A lysine on one of the target's helices sits between a pair of antibody glutamates, with more basic residues and a strip of nonpolar side chains close by. The target is a Roadblock/LC7 domain-containing protein from Neptunomonas, and the binder is an antibody Fv. All structures and outcomes here are computed predictions, and none has been checked by experiment.

Target sequence: MSKILTKLESLAGTQCSVLYSQGQSAFSTFPVEKSRYAKLAYQAFHHIFKHAHRVNTKYDEAHLQIGNERYICFQVAQECFYISLLPPKSDINKAQKVIRGAHKVLTKLHNSTAPT

Starting design: VH: QVQLVQSGAEVKKPGASVKVSCKGSGYTDIILVMHWVRQAPGQRLEWIGEIFPESGSPYYNQKFKGRVTLTVDISASTAYMELSSLRSEDTAVYYCAREFLDPDVGSYVGVWGQGTLVTVSS VL: DVVMTQSPLSLPVTPGEPASISCRSSQSLVNKNGNTYLNWYLQKPGQSPQLLIYGASTRASGVPDRFSGSGSGTDFTLKISRVEAEDVGVYYCMQDLHNPYTFGQGTKVEIK

Structure prediction before any mutation:
Amino acid sequence: MSKILTKLESLAGTQCSVLYSQGQSAFSTFPVEKSRYAKLAYQAFHHIFKHAHRVNTKYDEAHLQIGNERYICFQVAQECFYISLLPPKSDINKAQKVIRGAHKVLTKLHNSTAPT
Amino acid sequence: QVQLVQSGAEVKKPGASVKVSCKGSGYTDIILVMHWVRQAPGQRLEWIGEIFPESGSPYYNQKFKGRVTLTVDISASTAYMELSSLRSEDTAVYYCAREFLDPDVGSYVGVWGQGTLVTVSS
Amino acid sequence: DVVMTQSPLSLPVTPGEPASISCRSSQSLVNKNGNTYLNWYLQKPGQSPQLLIYGASTRASGVPDRFSGSGSGTDFTLKISRVEAEDVGVYYCMQDLHNPYTFGQGTKVEIK
């Protein structure tokens, strides 16, 4: 269990989150029964960013509303995507601010998964 | 309140190794990155490296050329710095320091241990 | 390595008067999200460094409001509006954005 992701969720008001590093779910607080939805969200965001970057490589944030749930993805590094699930009536601006303030921390978490 | 308590002073001969411990209270914070910094007499503070306890992954200042090893024992809430092939110029006070996150501002190195004097002499 | 340059290196002050310390970095300390990675520390005689300011301008918990930080990019200033006897020691700026993280030379503040 990632203590860092749990604390970030508490600060951001998000329900759960996952860090995808190099195409793999490296750290996650998604329950097992929702792991498929996390993977589908990642695949959608990865596709969106791949095409958006043909236009502008500075795009690093995307949102998907699926029913009454919102997924927010931040691209922390080239192969690092932090995806958060927000409950209904969430303060989206607060979540964005907290997650962007944690960019250096998320980068360190991503780098910790790479063997060298 | 977070406190870092380091092991006691050491006297070593050139060529030996030293291992300094840093015990923290409250490893419940969001960021558990532990930094190591030294201060030789009359010199500026010098960053040695950092360790990310969740993965055990260290990152080093290249200056130390593989002489330093950072480790952590999560169950003991203790970080360690081992410096090998000691030279007289390694005489310094060695500090551990803990990184914190302010989500409005970013991360920063906040609380420091009391320091451990390592003296390298023949 | 990012070079951090403090000025002055020695700063004798009279209690009750203001003090100002400059820190310049050889590279920008602002990341892509606009966060600034510049910290100020005070090392009182015989003690370990104590955090005063982080993020260039944010006071750490418990730090008196007579301490303030300003600047952005590569030029930063620490100000003490009214120096007190307990403020003596060596002040350091530190950048923690670029590996290796680096410190300034220190500014020794002493009474009179």
């Amino acid at each position: 269990m990632s203590k860092i992701l749990t604390k970030l969720e508490s600060l951001a008001g998000t329900q759960c989150s996952v860090l995808y590093s190099q195409g793999q779910s490296a750290f996650s607080t998604f329950p097992v029964e929702k792991s498929r939805y996390a993977k589908l969200a990642y695949q959608a965001f990865h596709h969106i960013f791949k095409h958006a970057h043909r236009v502008n490589t500075k795009y690093d944030e995307a949102h998907l509303q699926i029913g009454n749930e919102r997924y927010i993805c931040f691209q922390v590094a080239q192969e690092c995507f932090y995806i958060s699930l927000l409950p209904p009536k969430s303060d989206i601006n607060k979540a964005q601010k907290v997650i962007r303030g944690a960019h250096k921390v998320l980068t360190k978490l991503h780098n910790s998964t790479a063997p060298t | 309140q977070v406190q870092l308590v380091q092991s006691g002073a050491e006297v070593k001969k050139p060529g030996a190794s030293v291992k300094v411990s840093c015990k923290g209270s409250g490893y419940t914070d969001i960021i558990l990155v532990m930094h190591w910094v030294r201060q030789a007499p009359g010199q500026r503070l010098e960053w040695i490296g950092e360790i990310f306890p969740e993965s055990g992954s260290p990152y080093y200042n290249q200056k130390f050329k593989g002489r330093v090893t950072l480790t952590v024992d999560i169950s003991a809430s203790t970080a360690y710095m081992e410096l090998s092939s000691l030279r007289s110029e390694d005489t310094a006070v060695y500090y551990c320091a803990r990184e914190f996150l302010d989500p409005d501002v970013g991360s920063y190195v906040g609380v420091w241990g009391q320091g451990t004097l390592v003296t390298v002499s023949s | 390595d990012v070079v951090m340059t403090q000025s002055p290196l020695s700063l004798p002050v009279t209690p009750g008067e203001p003090a100002s310390i400059s820190c310049r970095s050889s590279q920008s300390l602002v990341n892509k999200n606009g966060n600034t990675y510049l910290n100020w520390y005070l090392q009182k005689p015989g003690q370990s460094p104590q955090l005063l300011i982080y993020g260039a301008s944010t006071r750490a918990s418990g730090v008196p409001d007579r301490f303030s930080g300003s600047g952005s990019g590569t030029d930063f200033t620490l100000k003490i509006s009214r120096v007190e006897a307990e403020d003596v020691g060596v002040y350091y700026c530190m950048q923690d954005l670029h590996n290796p993280y680096t410190f300034g030379q220190g500014t020794k503040v002493e009474i009179k």

Numbering is sequential along each chain, and binder residues are marked VH or VL. The lysine is target Lys108, and its partners are VH Glu50 and VH Glu99. Each variant is built on the current lead and compared with it, beginning with the starting design.

## Variant 1: VL Tyr37

This variant puts aspartate in place of VL Tyr37, a CDR-L1 residue that rests against target Lys104. With this substitution, binding would probably be compromised.

No reliable bound structure emerges, so the new contacts are unknown. An acid beside a lysine looks attractive, but Lys104 already pairs with VL Asp96, and the tyrosine ring may offer a surface that aspartate cannot.

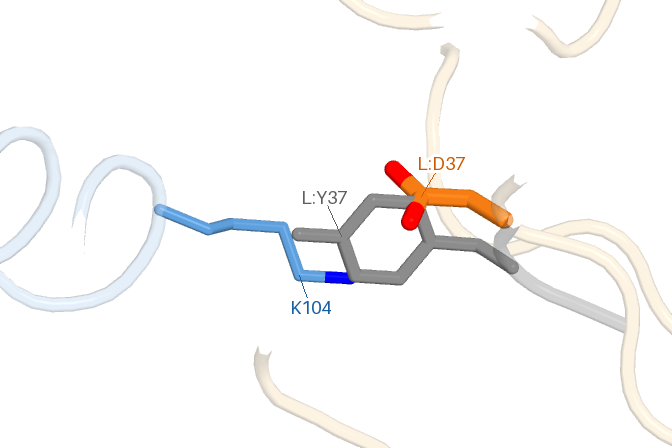
Aspartate (orange) in place of VL Tyr37 (gray), with target Lys104 in blue. Dashes in these pictures mark polar contacts in a single prediction; the description keeps to bonds found in a majority of the models.

## Variant 2: VH Leu101 and VL Asn33

Threonine in place of VH Leu101 comes together with tyrosine in place of VL Asn33. The leucine touches target Ala102, while the asparagine lies against target Arg100 and hydrogen-bonds to it. This variant's affinity is estimated to be lower than that of the current lead.

The complex is too uncertain to show new contacts, and this result alone cannot assign the loss to either substitution.

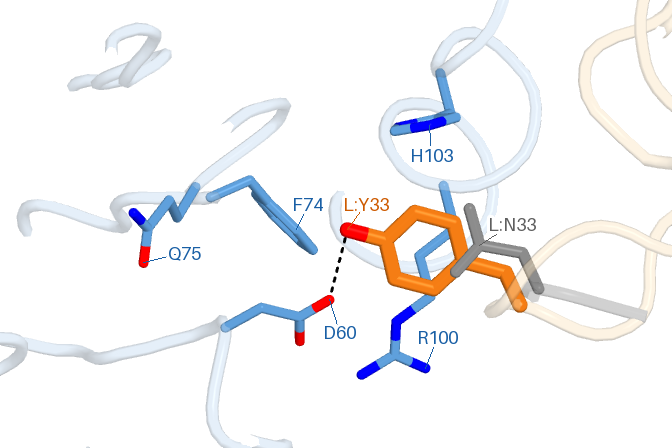
Tyrosine in place of VL Asn33, with target Asp60, Arg100 and His103.

## Variant 3: VH Asp104

Tyrosine goes in place of VH Asp104, which reaches from CDR-H3 to lie along target Lys97 in a salt bridge. Against the target, this form is predicted to perform worse than the current lead.

The tyrosine cannot be placed with confidence. A neutral ring cannot keep the charge pairing, which is the likely cost.

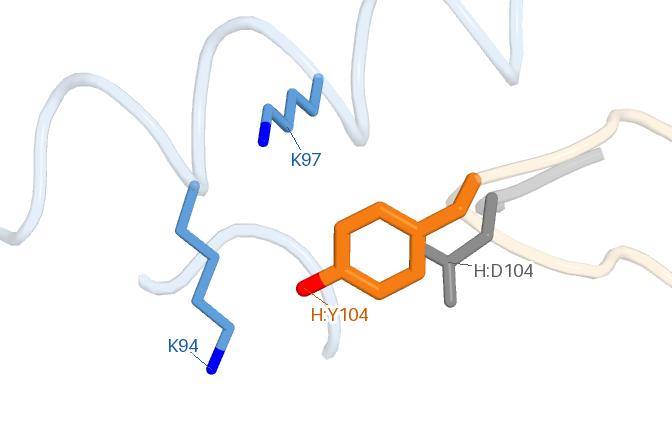
Tyrosine in place of VH Asp104, with target Lys94 and Lys97.

## Variant 4: VH Leu101

Next to be evaluated is methionine in place of VH Leu101, the CDR-H3 residue against target Ala102. This binder is expected to bind far more weakly than the current lead.

There is no dependable structure to explain the drop. Both residues are nonpolar, so shape may matter: methionine is longer and more flexible than the branched leucine.

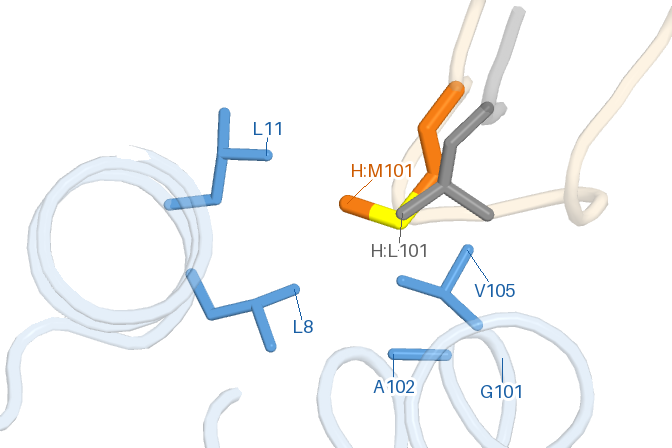
Methionine in place of VH Leu101, with target Leu8, Leu11, Ala102 and Val105.

## Variant 5: VH Glu50

Here leucine stands in place of VH Glu50, which forms a salt bridge with target Lys108. If this substitution were made, binding would probably be severely compromised.

The binding arrangement is left unresolved. Leucine presumably deprives the lysine of a countercharge and puts a nonpolar group beside its charged tip.

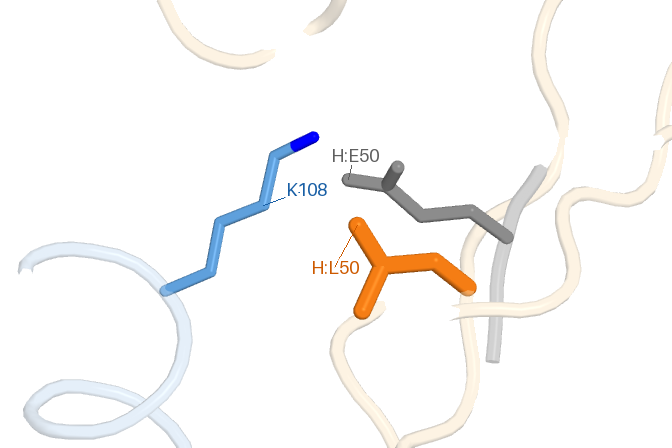
Leucine in place of VH Glu50, with target Lys108.

## Variant 6: VL Lys32

Arginine goes in place of VL Lys32, which forms a salt bridge with target Asp60 and leans on target His103. The variant's estimated affinity falls below that of the current lead.

Its contacts cannot be read reliably. Since the charge is preserved, arginine's broader tip may simply fit this spot less well.

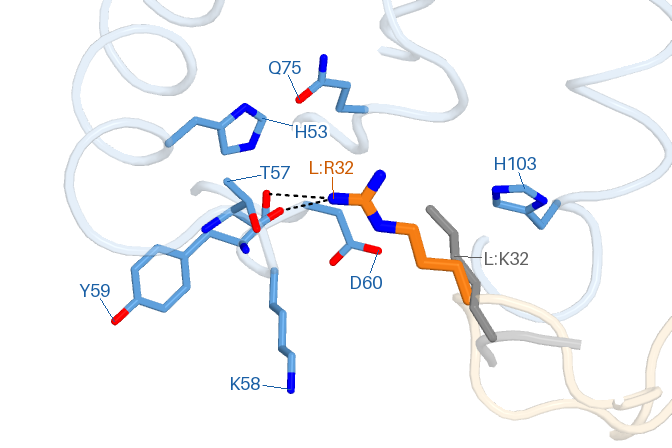
Arginine in place of VL Lys32, with target Asp60, Gln75 and His103.

## Variant 7: VL Asn33

Tyrosine in place of VL Asn33 now appears alone, replacing the side chain that touches and hydrogen-bonds to target Arg100. This form is predicted to perform better against the target, and it becomes the current lead.

The tyrosine lies against target Asp60, Arg100 and His103 and hydrogen-bonds to Asp60. That wider coverage probably explains the gain, even though VH Ile30 loses its packing against target Lys7. The result also points to threonine at VH 101 as the liability in variant 2.

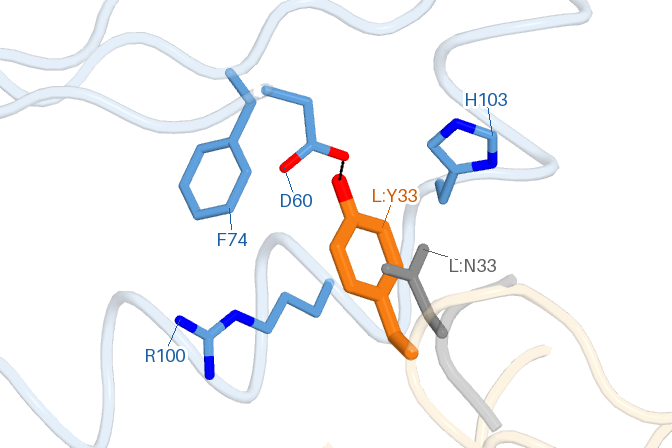
Tyrosine in place of VL Asn33, with target Asp60, Phe74, Arg100 and His103.

## Variant 8: VH Glu54

Alanine is evaluated in place of VH Glu54, a CDR-H2 residue that hydrogen-bonds to target Ser2 and touches both Ser2 and Ile4. This binder is modelled as binding more weakly than the current lead.

Alanine makes no consistent target contact. VH Tyr59 also loses its hydrogen bond to the backbone of target Asn111, although VH Ile30 returns to target Lys7. A methyl group seems too short to hold the target's N-terminus, and it cannot hydrogen-bond.

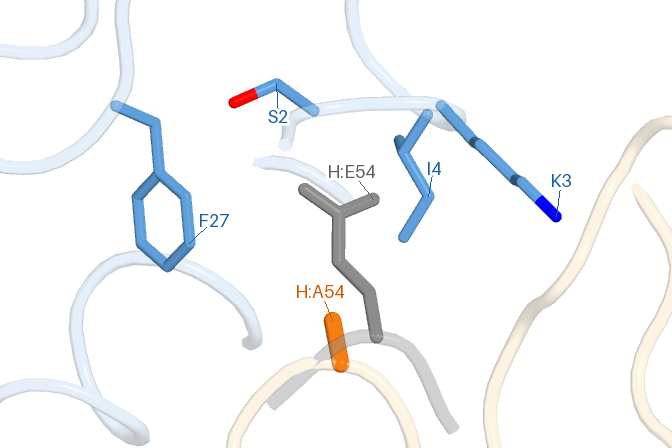
Alanine in place of VH Glu54, with target Ser2, Lys3 and Ile4.

## Variant 9: VH Ser55

This variant has aspartate in place of VH Ser55, which in the current lead only grazes target Ser112. The substitution would probably impair binding.

The aspartate hydrogen-bonds to Ser112, and VH Ile30 again meets target Lys7, so the contacts do not explain the loss. An added hydrogen bond is no guarantee of a better design.

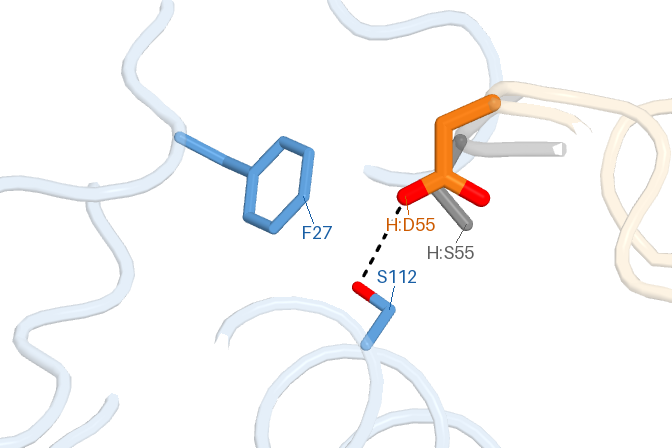
Aspartate in place of VH Ser55, with target Phe27 and Ser112.

## Variant 10: VL Asn35

Leucine goes in place of VL Asn35, a CDR-L1 residue in faint contact with target Arg100 and Gly101. This variant's affinity is estimated to be higher than that of the current lead, so the leucine is carried forward with VL Tyr33.

Leucine settles against Gly101. Glycine leaves an open patch on a helix, and a nonpolar side chain plausibly covers it better than an amide does.

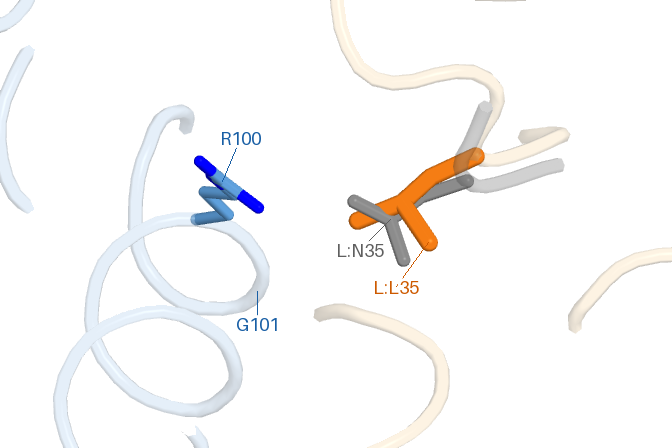
Leucine in place of VL Asn35, with target Arg100 and Gly101.

## Variant 11: VH Leu101

Isoleucine in place of VH Leu101 moves the branch point of the side chain that meets target Ala102. Against the target, this form is computed to fare worse than the current lead.

Isoleucine contacts target Val105 instead, and VH Leu32 now touches target Ile4. Together with the methionine and threonine variants, this suggests a site that favors leucine's particular shape.

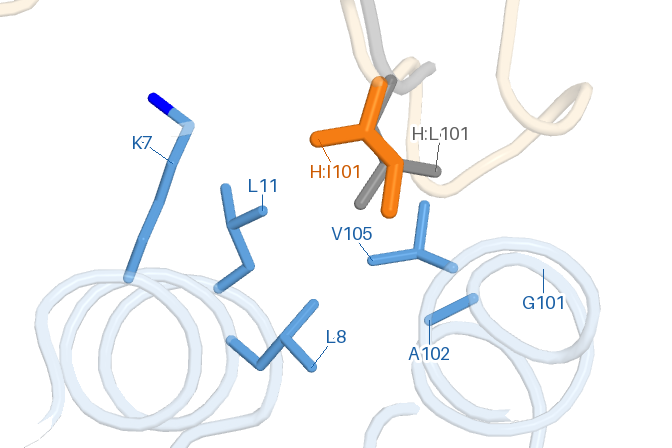
Isoleucine in place of VH Leu101, with target Leu8, Leu11, Ala102 and Val105.

## Variant 12: VH Ile30 and VH Phe52

Aspartate in place of VH Ile30 is evaluated with leucine in place of VH Phe52. The isoleucine only brushes target Ile4, while the phenylalanine rests on target Ile4 and Leu109. This binder is predicted to bind more strongly, and both substitutions join the current lead.

The aspartate forms a salt bridge with target Lys7, and the leucine keeps the ring's partners. Target Lys108 gains packing from VH Glu50 and a hydrogen bond from VL Tyr101, and VH Glu54 hydrogen-bonds to the backbone of target Lys3. Meanwhile, VL Leu35 eases away from target Gly101. The new charge pair, a closer fit around the smaller side chain, or both could account for the gain.

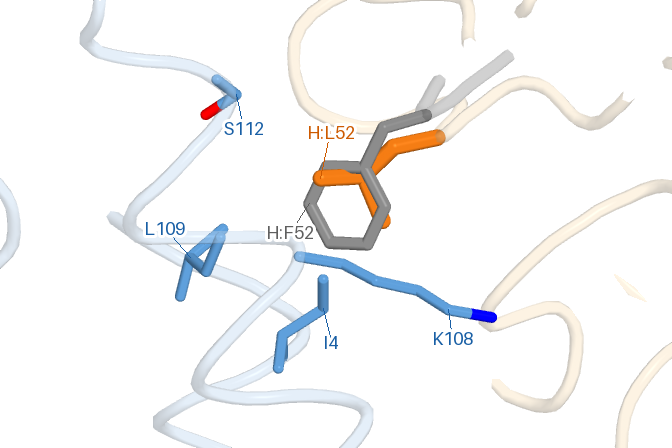
Leucine in place of VH Phe52, with target Ile4, Lys108 and Leu109.

## Variant 13: VH Glu99

Aspartate in place of VH Glu99 shortens an acid that forms a salt bridge with target Lys108. With this substitution, binding would probably be about unchanged, and the current lead keeps its glutamate.

The aspartate loses the bridge and only skims target Val105. VH Leu32 gains contact with Val105, while VH Leu52 loses target Ile4. This bridge may be dispensable because VH Glu50 and VL Tyr101 still hold the lysine.

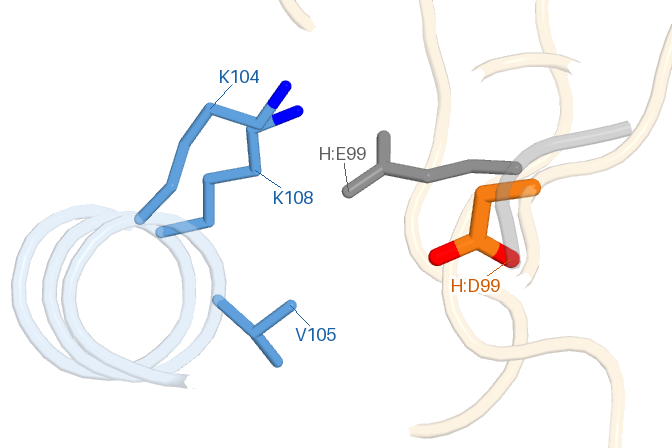
Aspartate in place of VH Glu99, with target Lys104, Val105 and Lys108.

## Variant 14: VH Val33 and VH Ser107

This variant combines leucine in place of VH Val33 with glycine in place of VH Ser107. The valine lightly touches target Lys108, and the serine grazes target Gly101, Lys104 and Val105. Estimated affinity is lower than that of the current lead.

Leucine presses against Lys108, glycine stays in marginal contact, and VH Glu99 gains a salt bridge with target Lys104. These contacts do not account for the loss. Glycine might loosen CDR-H3 or leucine might crowd its neighbors, but neither is tested alone.

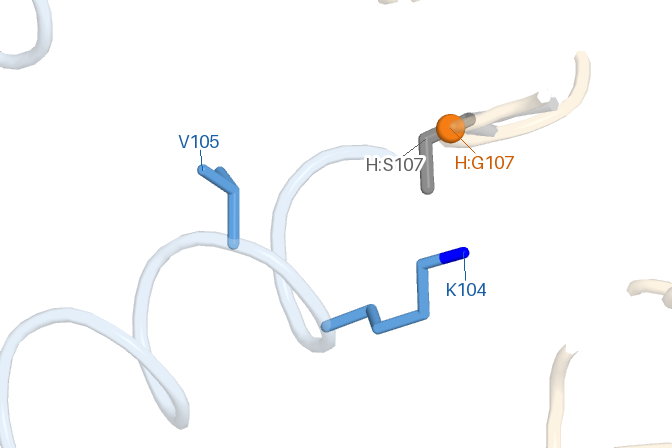
Glycine in place of VH Ser107, with target Lys104 and Val105.

## Variant 15: VL Tyr37

Valine goes in place of VL Tyr37, which still lies against target Lys104. This form is expected to perform worse than the current lead.

Valine hardly reaches Lys104, and VL Tyr101 loses its hydrogen bond to target Lys108. Since an acid and a small nonpolar residue both fall short here, the ring's reach and broad face are probably what count.

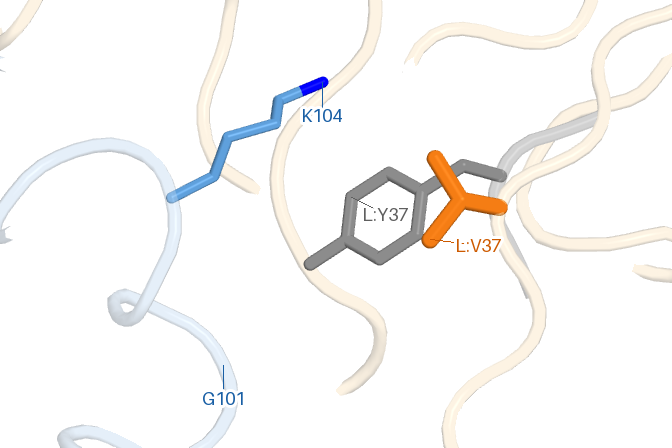
Valine in place of VL Tyr37, with target Gly101 and Lys104.

## Variant 16: VH Pro103 and VL Leu35

Leucine in place of VH Pro103 is evaluated with phenylalanine in place of VL Leu35. The proline sits on target Val98, and VL Leu35 now just brushes target Arg100 and Gly101. This binder is predicted to bind more weakly than the current lead.

The new leucine touches target Leu11 as well as Val98, and the phenylalanine covers Arg100 and Gly101, so the contacts leave the result unexplained. Losing proline's stiffness or adding the ring's bulk could be responsible.

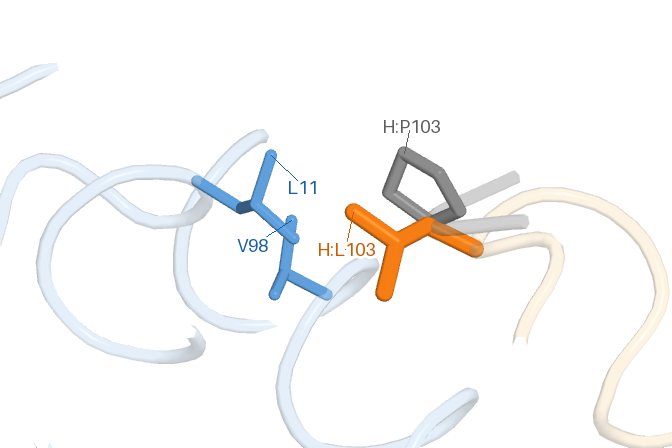
Leucine in place of VH Pro103, with target Leu11 and Val98.

## The resulting design

The best design overall is variant 12, predicted to bind far better than the start. It carries aspartate in place of VH Ile30, leucine in place of VH Phe52, tyrosine in place of VL Asn33 and leucine in place of VL Asn35.

Final design: VH: QVQLVQSGAEVKKPGASVKVSCKGSGYTDDILVMHWVRQAPGQRLEWIGEILPESGSPYYNQKFKGRVTLTVDISASTAYMELSSLRSEDTAVYYCAREFLDPDVGSYVGVWGQGTLVTVSS VL: DVVMTQSPLSLPVTPGEPASISCRSSQSLVNKYGLTYLNWYLQKPGQSPQLLIYGASTRASGVPDRFSGSGSGTDFTLKISRVEAEDVGVYYCMQDLHNPYTFGQGTKVEIK

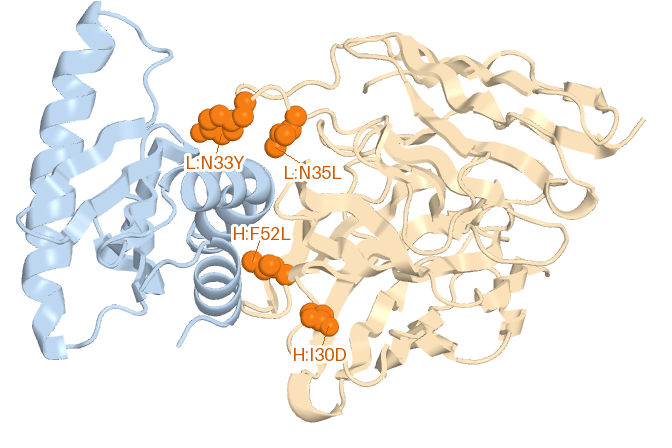
The whole final complex, with the target in pale blue, the binder in pale orange and the side chains that differ from the start as orange spheres.

## What this target wants

The predictions favor acids facing the target's helical lysines, especially VH Glu50 at Lys108 and VH Asp104 at Lys97. VL Asp96 at Lys104 and VH Asp30 at Lys7 fit the pattern, though neither is tested alone. VH Glu99 tolerates shortening. At the target's loops, the preferred partners are VH Glu54 for Ser2 and VL Lys32 for Asp60.

For packing, they favor leucine at VH 101 against target Ala102, tyrosine at VL 37 along target Lys104, and tyrosine at VL 33 across target Arg100 and His103. Leucine is preferred to asparagine at VL 35, near target Gly101. VH Leu52 covers target Ile4 and Leu109, and VH Pro103 covers target Val98.

The predictions argue against removing the acids at VH 50, 54 and 104, adding one at VH 55, or shrinking VL Tyr37. Even conservative substitutions at VH Leu101 and VL Lys32 are disfavored, and extra contacts from larger side chains do not by themselves mean stronger predicted binding.